# Interface edits in a nanobody designed against prrA

A loop phenylalanine marked the chosen site on the transcriptional regulatory protein prrA of Mycobacterium kansasii, alongside helices bearing hydrophobic residues and arginines. All structures and binding changes were predicted computationally, not measured in the lab.

Target sequence: MVETGRRRASINGIEIQLTRREFDLLAVLAQHATEILSRARLLELVWGNSHFAADTRVVDAFIDSVRSKLDLVCGPRLLHTVPSAGFVLRVQQ

Starting nanobody, numbered sequentially along the chain: QVQLVETGGGLVQPGGSLRLSCAASGFIFDDAEMGWARQVPGKGLEWVSYIAEENIILYQDSVKGRFTISRDNAKSTVYLQMNSLKPEDTAVYYCATGNYDPSTDSDIESWGQGTQVTVSS

A model of the two together, with the target as the first chain:
Amino acid sequence: MVETGRRRASINGIEIQLTRREFDLLAVLAQHATEILSRARLLELVWGNSHFAADTRVVDAFIDSVRSKLDLVCGPRLLHTVPSAGFVLRVQQ
Amino acid sequence: QVQLVETGGGLVQPGGSLRLSCAASGFIFDDAEMGWARQVPGKGLEWVSYIAEENIILYQDSVKGRFTISRDNAKSTVYLQMNSLKPEDTAVYYCATGNYDPSTDSDIESWGQGTQVTVSS
């Protein structure tokens, strides 16, 4: 269970320390749980029209960072890459 | 008040090196997204390099392997080490930050005034 209220994130009651941008990325994925979000969509939703983040590679870098932090707590069960399509937050059985 | 001050630009021969510095103030630097962009004559503004907390570092393909971004949180300073400079690297280089502003509950982008880098024989 990912909880994102009050700019805090936790999984099964274990708080996860995220930077502000990492939190925003995870929150968007959680709001769209089970939906595959493309790199372009995530860039739009999380970075808006930022001149820094005109390159979708920024999405991959932050996804990798967030995934690493999630995987430390619960293994590779929540944040998944769907090749050629994007990323999704869902529990994998 | 966010301030970003770039230094270290100048004239250098092809193959040479310069180190740009960006002194930052007026915000919490340690977890800020920082970067360098450049305005090449006759072209638009293009990003060059990006650094965030936890060593998330990106480079534009044309500078990868030649430029190195780094940060010193104790000095609130971002650096761009530019090696193997080419005439195509001639531009005004800007330091920038994308940081959360709690007073407006929103992200802000702030930019420095720029420093000229000229690579010419």
């Amino acid at each position: 269970m990912v909880e994102t209220g009050r700019r805090r994130a936790s999984i099964n009651g274990i708080e996860i320390q995220l930077t502000r941008r990492e939190f925003d990325l995870l929150a968007v994925l959680a709001q769209h749980a089970t939906e595959i979000l493309s790199r372009a969509r995530l860039l739009e939703l999380v970075w808006g029209n930022s001149h820094f983040a005109a390159d979708t590679r920024v999405v991959d870098a932050f996804i990798d960072s967030v995934r690493s932090k999630l995987d430390l707590v619960c293994g590779p069960r929540l944040l998944h890459t769907v090749p050629s399509a994007g990323f999704v937050l869902r529990v994998q059985q | 008040q966010v301030q970003l001050v770039e230094t270290g630009g100048g004239l250098v021969q092809p193959g040479g090196s310069l180190r740009l510095s960006c002194a930052a103030s007026g915000f919490i630097f340690d977890d800020a997204e920082m970067g360098w962009a450049r305005q090449v004559p006759g072209k638009g503004l293009e990003w060059v390099s990006y650094i965030a907390e936890e060593n998330i570092i990106l480079y534009q393909d044309s500078v990868k392997g030649r430029f190195t971004i780094s940060r010193d949180n104790a000095k609130s300073t971002v650096y761009l080490q530019m090696n193997s400079l080419k005439p195509e690297d001639t531009a005004v280089y800007y330091c920038a930050t994308g940081n959360y502003d709690p007073s407006t509950d929103s992200d802000i982008e702030s930019w420095g005034q720029g420093t000229q880098v000229t690579v010419s024989s």

Initially, binder Tyr50, Ala52, Ile56, Leu58 and Ala96 covered target Phe52, Val58 and Phe62, while binder Glu33, Asp61, Asp105 and Asp107 paired with target arginines. Each mutant was made from, and compared with, the best design so far, called the baseline.

## 1. Y100E/E109F

With Y100E/E109F introduced, binding was predicted to weaken. Binder Tyr100 had rested against target Arg20, and binder Glu109 had hydrogen-bonded to target Ser50 and His51. The mutant could not be placed reliably, and neither edit could be singled out.

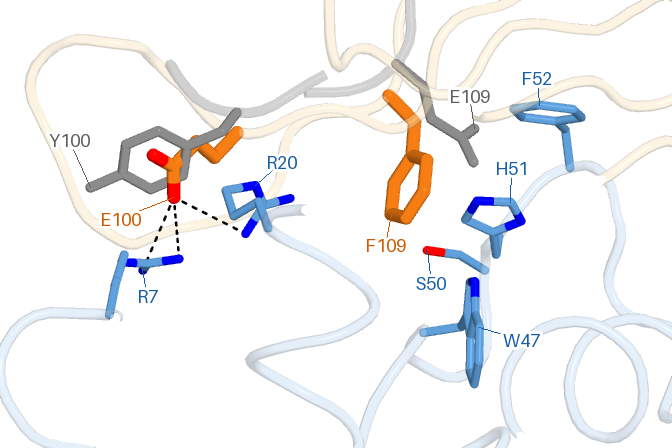
Y100E/E109F, with old side chains gray, new ones orange, and target residues including Arg20, Ser50 and His51 blue. Dashes in these pictures mark polar contacts in a single prediction; the text follows the consensus of the predictions, so the two can differ.

## 2. G35M/A96N

The binder carrying G35M/A96N roughly matched the baseline in predicted binding. Binder Met35 packed against target Phe52, which glycine had only grazed, and binder Asn96 preserved alanine's contact with that ring. Binder Glu109 lost its hydrogen bond to the target His51 backbone, possibly offsetting any gain.

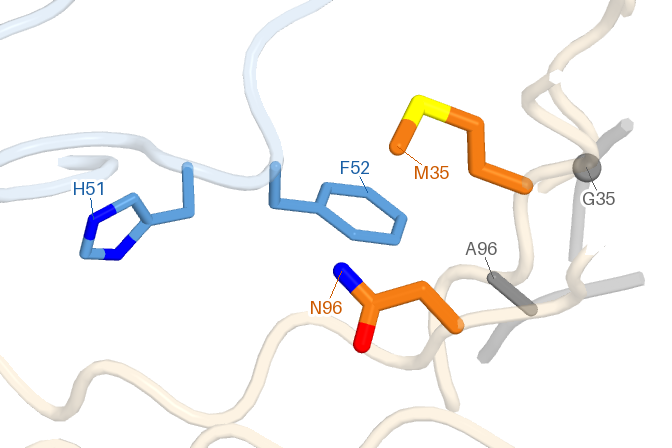
G35M/A96N with target His51 and Phe52.

## 3. D105E

D105E left predicted binding about level with the baseline. Binder position 105 gave up its salt bridge to target Arg7, but binder Asp101 formed one instead and probably compensated.

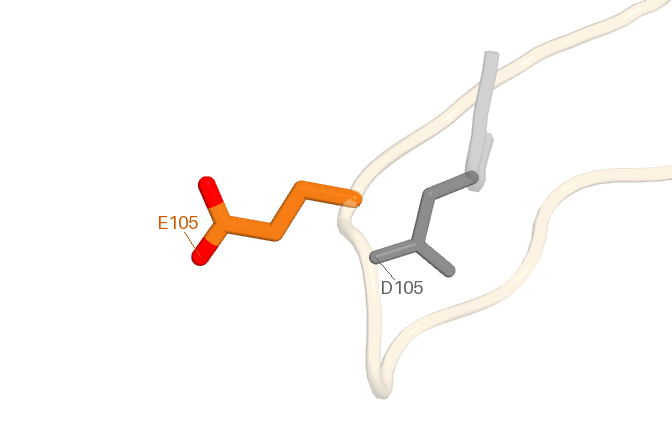
D105E, with the old binder laid onto the new pose.

## 4. E33Y/A52N/Y100T/E109D

For predicted binding, E33Y/A52N/Y100T/E109D was very harmful. It removed the acid paired with target Arg21, put a polar group where binder Ala52 had met target Phe62, and altered the partners of target Arg20, Ser50 and His51. No dependable complex emerged to distinguish these effects.

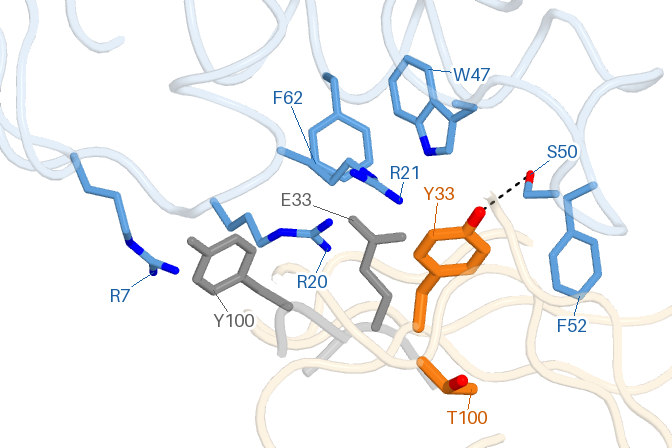
E33Y/Y100T with target residues including Arg20, Arg21 and Trp47.

## 5. Y50D/L58F/G98L/D107Q

When Y50D/L58F/G98L/D107Q was introduced, computed binding weakened. Binder Tyr50 had covered target Phe52, Val58 and Phe62, and binder Asp107 had bridged target Arg20 and Arg21. Adding charge at the hydrophobic patch while removing it beside the arginines may have hurt, although the mutant's placement was uncertain.

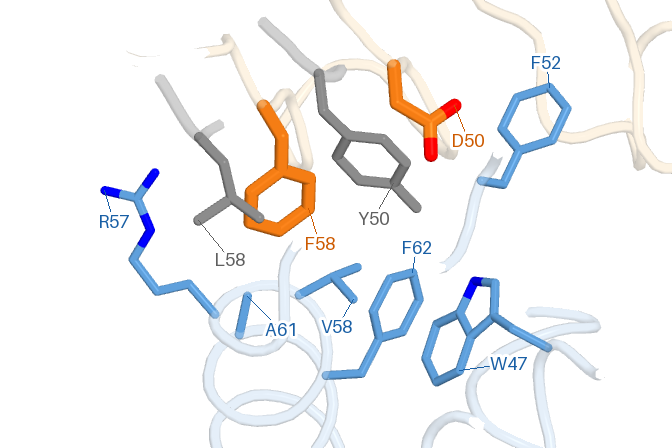
Y50D/L58F with target residues including Phe52, Arg57, Val58 and Phe62.

## 6. Y100F

The Y100F mutant was predicted to underperform the baseline. Only a hydroxyl was removed, yet no reliable binding mode remained. Binder Tyr100 had simply packed against target Arg20, as phenylalanine also could, so the contacts did not explain the loss.

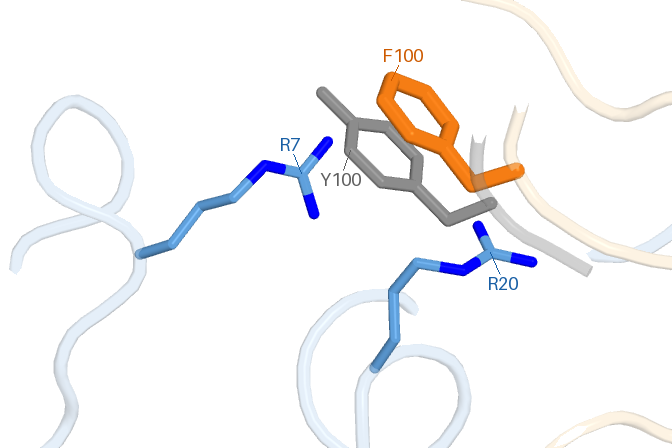
Y100F with target Arg7 and Arg20.

## 7. G35N

G35N kept modelled binding essentially flat. Binder Asn35 reached target Phe52 more fully than glycine had, but binder Tyr50 lost contact with that ring and binder Glu109 lost its bond to the target His51 backbone, suggesting an even trade.

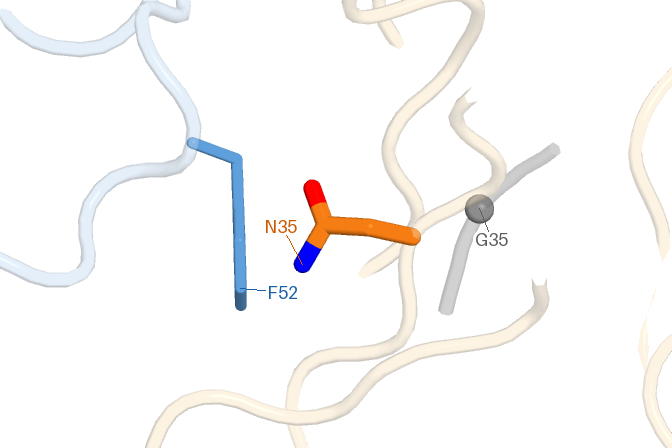
G35N with target Phe52.

## 8. G98L

G98L was beneficial for predicted binding and entered the baseline. Binder Gly98, in CDR3, had scarcely reached target Phe52, whereas leucine packed against both it and target Ser50, plausibly filling space beside the ring. The binder's framework Trp47 also exchanged contact with target Asp55 for target His51 and Phe52. The accompanying edits had evidently masked this benefit in mutant 5.

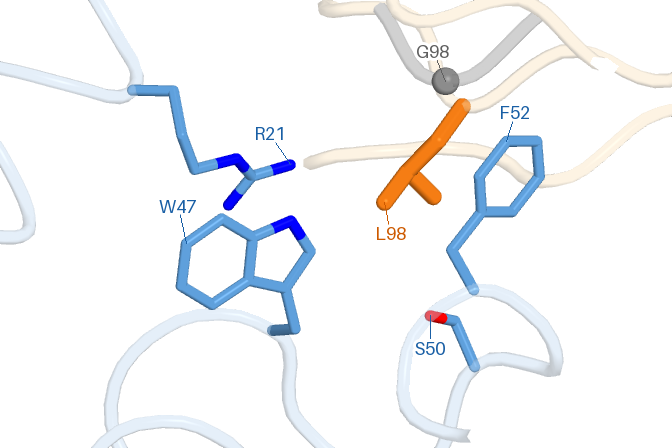
G98L with target Arg21, Trp47, Ser50 and Phe52.

## 9. E53D/E54N

With E53D/E54N introduced, binding was predicted to improve, and both edits were kept. In CDR2, binder Asp53 still touched target Thr19 but no longer held a like charge near target Glu22. Binder Asn54, replacing an unengaged glutamate, hydrogen-bonded to target Glu22 and packed against target Thr19 and Phe62. Together, the edits appeared to replace repulsion with a favorable polar contact.

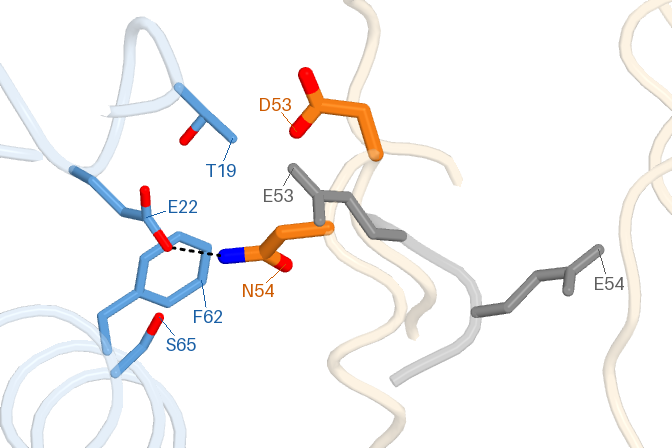
E53D/E54N with target Thr19, Glu22, Phe62 and Ser65, the old binder laid onto the new pose.

## 10. L98Y/D105Q

The binder carrying L98Y/D105Q fell below the baseline in predicted binding. Binder Tyr98 still met target Phe52 but traded target Ser50 for His51, and neutral binder Gln105 lost the salt bridge to target Arg7. The binder shifted, parting its Tyr50 from target Phe62 and its Tyr100 from target Arg20. Added bulk, lost charge or both could have been responsible.

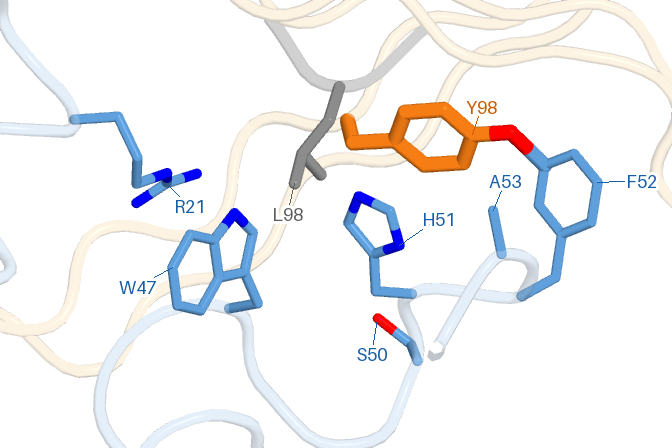
L98Y with target residues including Ser50, His51 and Phe52.

## 11. L58M/T97F

L58M/T97F brought computed binding down. Binder Met58 retained leucine's contacts with target Arg57 and Val58, while binder Phe97, like threonine, only brushed target Phe52. The cost may have been indirect: despite new hydrogen bonds elsewhere, binder Glu33 lost its packing against target Arg21 and its hydrogen bond to target Trp47, and binder Tyr50 left target Phe62.

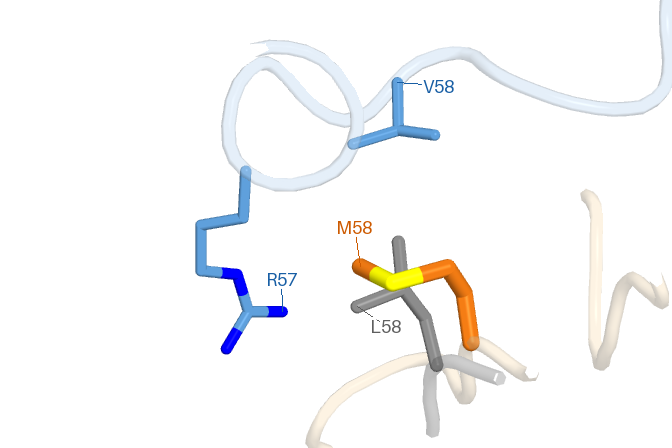
L58M with target Arg57 and Val58.

## 12. E33T/I56V/L58A/A96P

For predicted binding, E33T/I56V/L58A/A96P was severely damaging. With no trustworthy complex, the causes could only be inferred. Binder Thr33 could not form the salt bridge to target Arg21, the smaller residues at binder positions 56 and 58 offered less cover for target Phe62 and Val58, and proline may have distorted the backbone facing target Phe52.

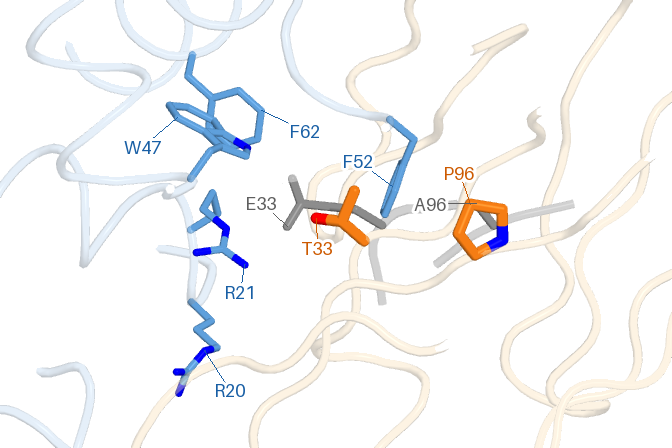
E33T/A96P with target residues including Arg21, Trp47 and Phe52.

## 13. I28T

When I28T was introduced, predicted binding stayed about the same, and the edit was not retained. Neither isoleucine nor threonine at this binder CDR1 position made lasting contact with the target.

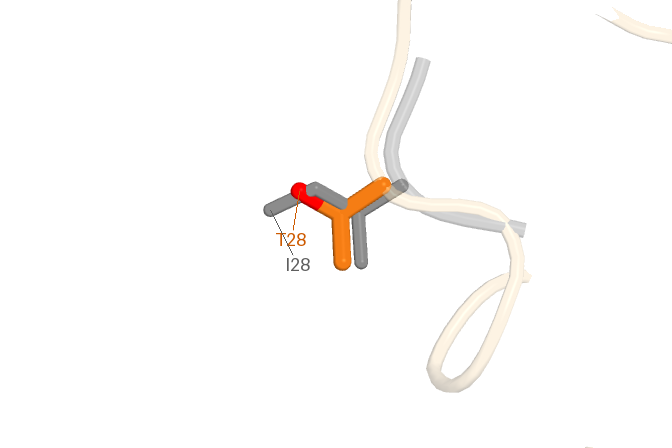
I28T on the binder.

## 14. E33D/Y100L/S103E/I108R

The E33D/Y100L/S103E/I108R mutant outperformed the baseline in predicted binding and replaced it. The shorter binder Asp33 kept the salt bridge to target Arg21 and the hydrogen bond to target Trp47. Binder Leu100 lay against target Arg20 as tyrosine had, and binder positions 103 and 108 remained unengaged. Binder Asp31 gained packing, a salt bridge and a backbone hydrogen bond with target Arg20, a plausible source of improvement that could not be assigned to any one edit.

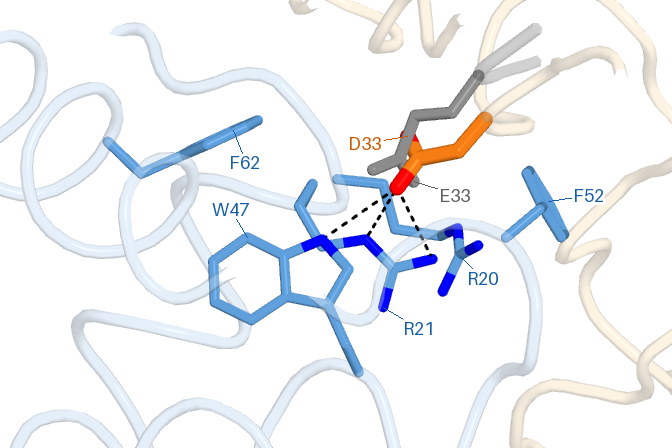
E33D with target residues including Arg20, Arg21 and Trp47.

## 15. I28T

On the new baseline, I28T lowered predicted binding. Binder position 28 again made no lasting target contact, although binder Glu109 lost its hydrogen bond to target Ser50. Local contacts did not explain why a previously neutral edit now carried a cost.

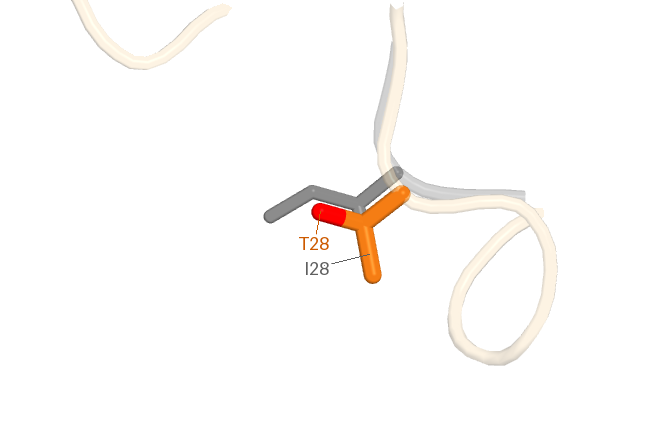
I28T in close-up.

## 16. G35N/Y50K/L58P/Y59R

G35N/Y50K/L58P/Y59R was highly detrimental to modelled binding. Binder Tyr50 had contacted target Trp47, Phe52, Ala53 and Val58, while binder Leu58 and the backbone of binder Tyr59 had held target Arg57. No credible arrangement was found for the mutant. Lysine probably suited the hydrophobic patch poorly, and proline may have disrupted the binder strand.

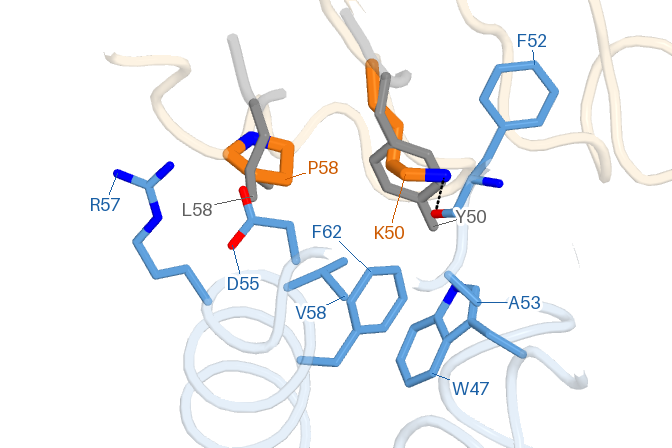
Y50K/L58P with target residues including Trp47, Phe52, Arg57 and Val58.

## 17. I57T/P102D

With I57T/P102D introduced, binding was predicted to weaken. Neither binder position engaged the target steadily before or after. However, binder Asp31 lost its polar bonds to target Arg20, and binder Asp105 lost its backbone hydrogen bond to target Arg7, perhaps through altered loop shape.

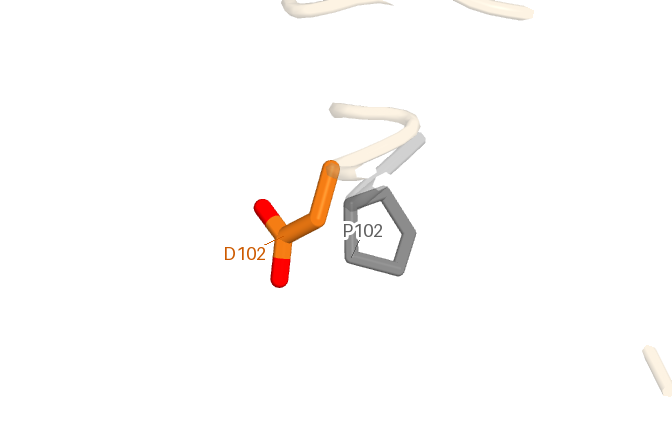
P102D on the binder.

## Final design and target preferences

Mutant 14 was the best overall, with far better predicted binding than the starting nanobody and a confidently modelled interface. It carried E33D/E53D/E54N/G98L/Y100L/S103E/I108R.

Final sequence: QVQLVETGGGLVQPGGSLRLSCAASGFIFDDADMGWARQVPGKGLEWVSYIADNNIILYQDSVKGRFTISRDNAKSTVYLQMNSLKPEDTAVYYCATLNLDPETDSDRESWGQGTQVTVSS

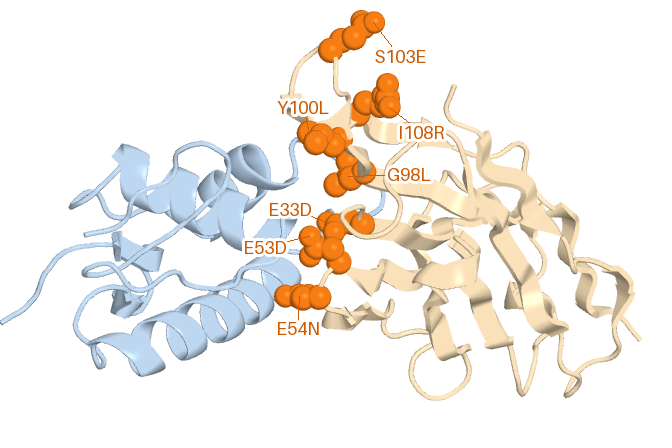
The final complex, with the target pale blue, the binder pale orange and side chains differing from the start as orange spheres.

The predictions favored hydrophobic cover for target Trp47, Phe52, Val58 and Phe62, supplied by binder Tyr50, Ala52, Ile56, Leu58, Ala96 and Leu98. Leucine at 98 was the only gain isolated by a single edit, and extra contact from binder position 35 brought no benefit.

Around this patch, they favored acids at binder positions 31, 33, 61, 105 and 107, facing target Arg7, Arg20, Arg21 and Arg57. Near target Thr19 and Glu22, they preferred a short acid and a neutral amide at binder positions 53 and 54, while binder Glu109 provided hydrogen bonds to target Ser50 and His51.

Changes to avoid included Y100F, although leucine was accommodated there alongside other edits. Charge at binder position 50, loss of the acid at 33, tyrosine at 98 and replacement of binder Leu58 or Glu109 also accompanied weaker predicted binding, though each was tested only in combination.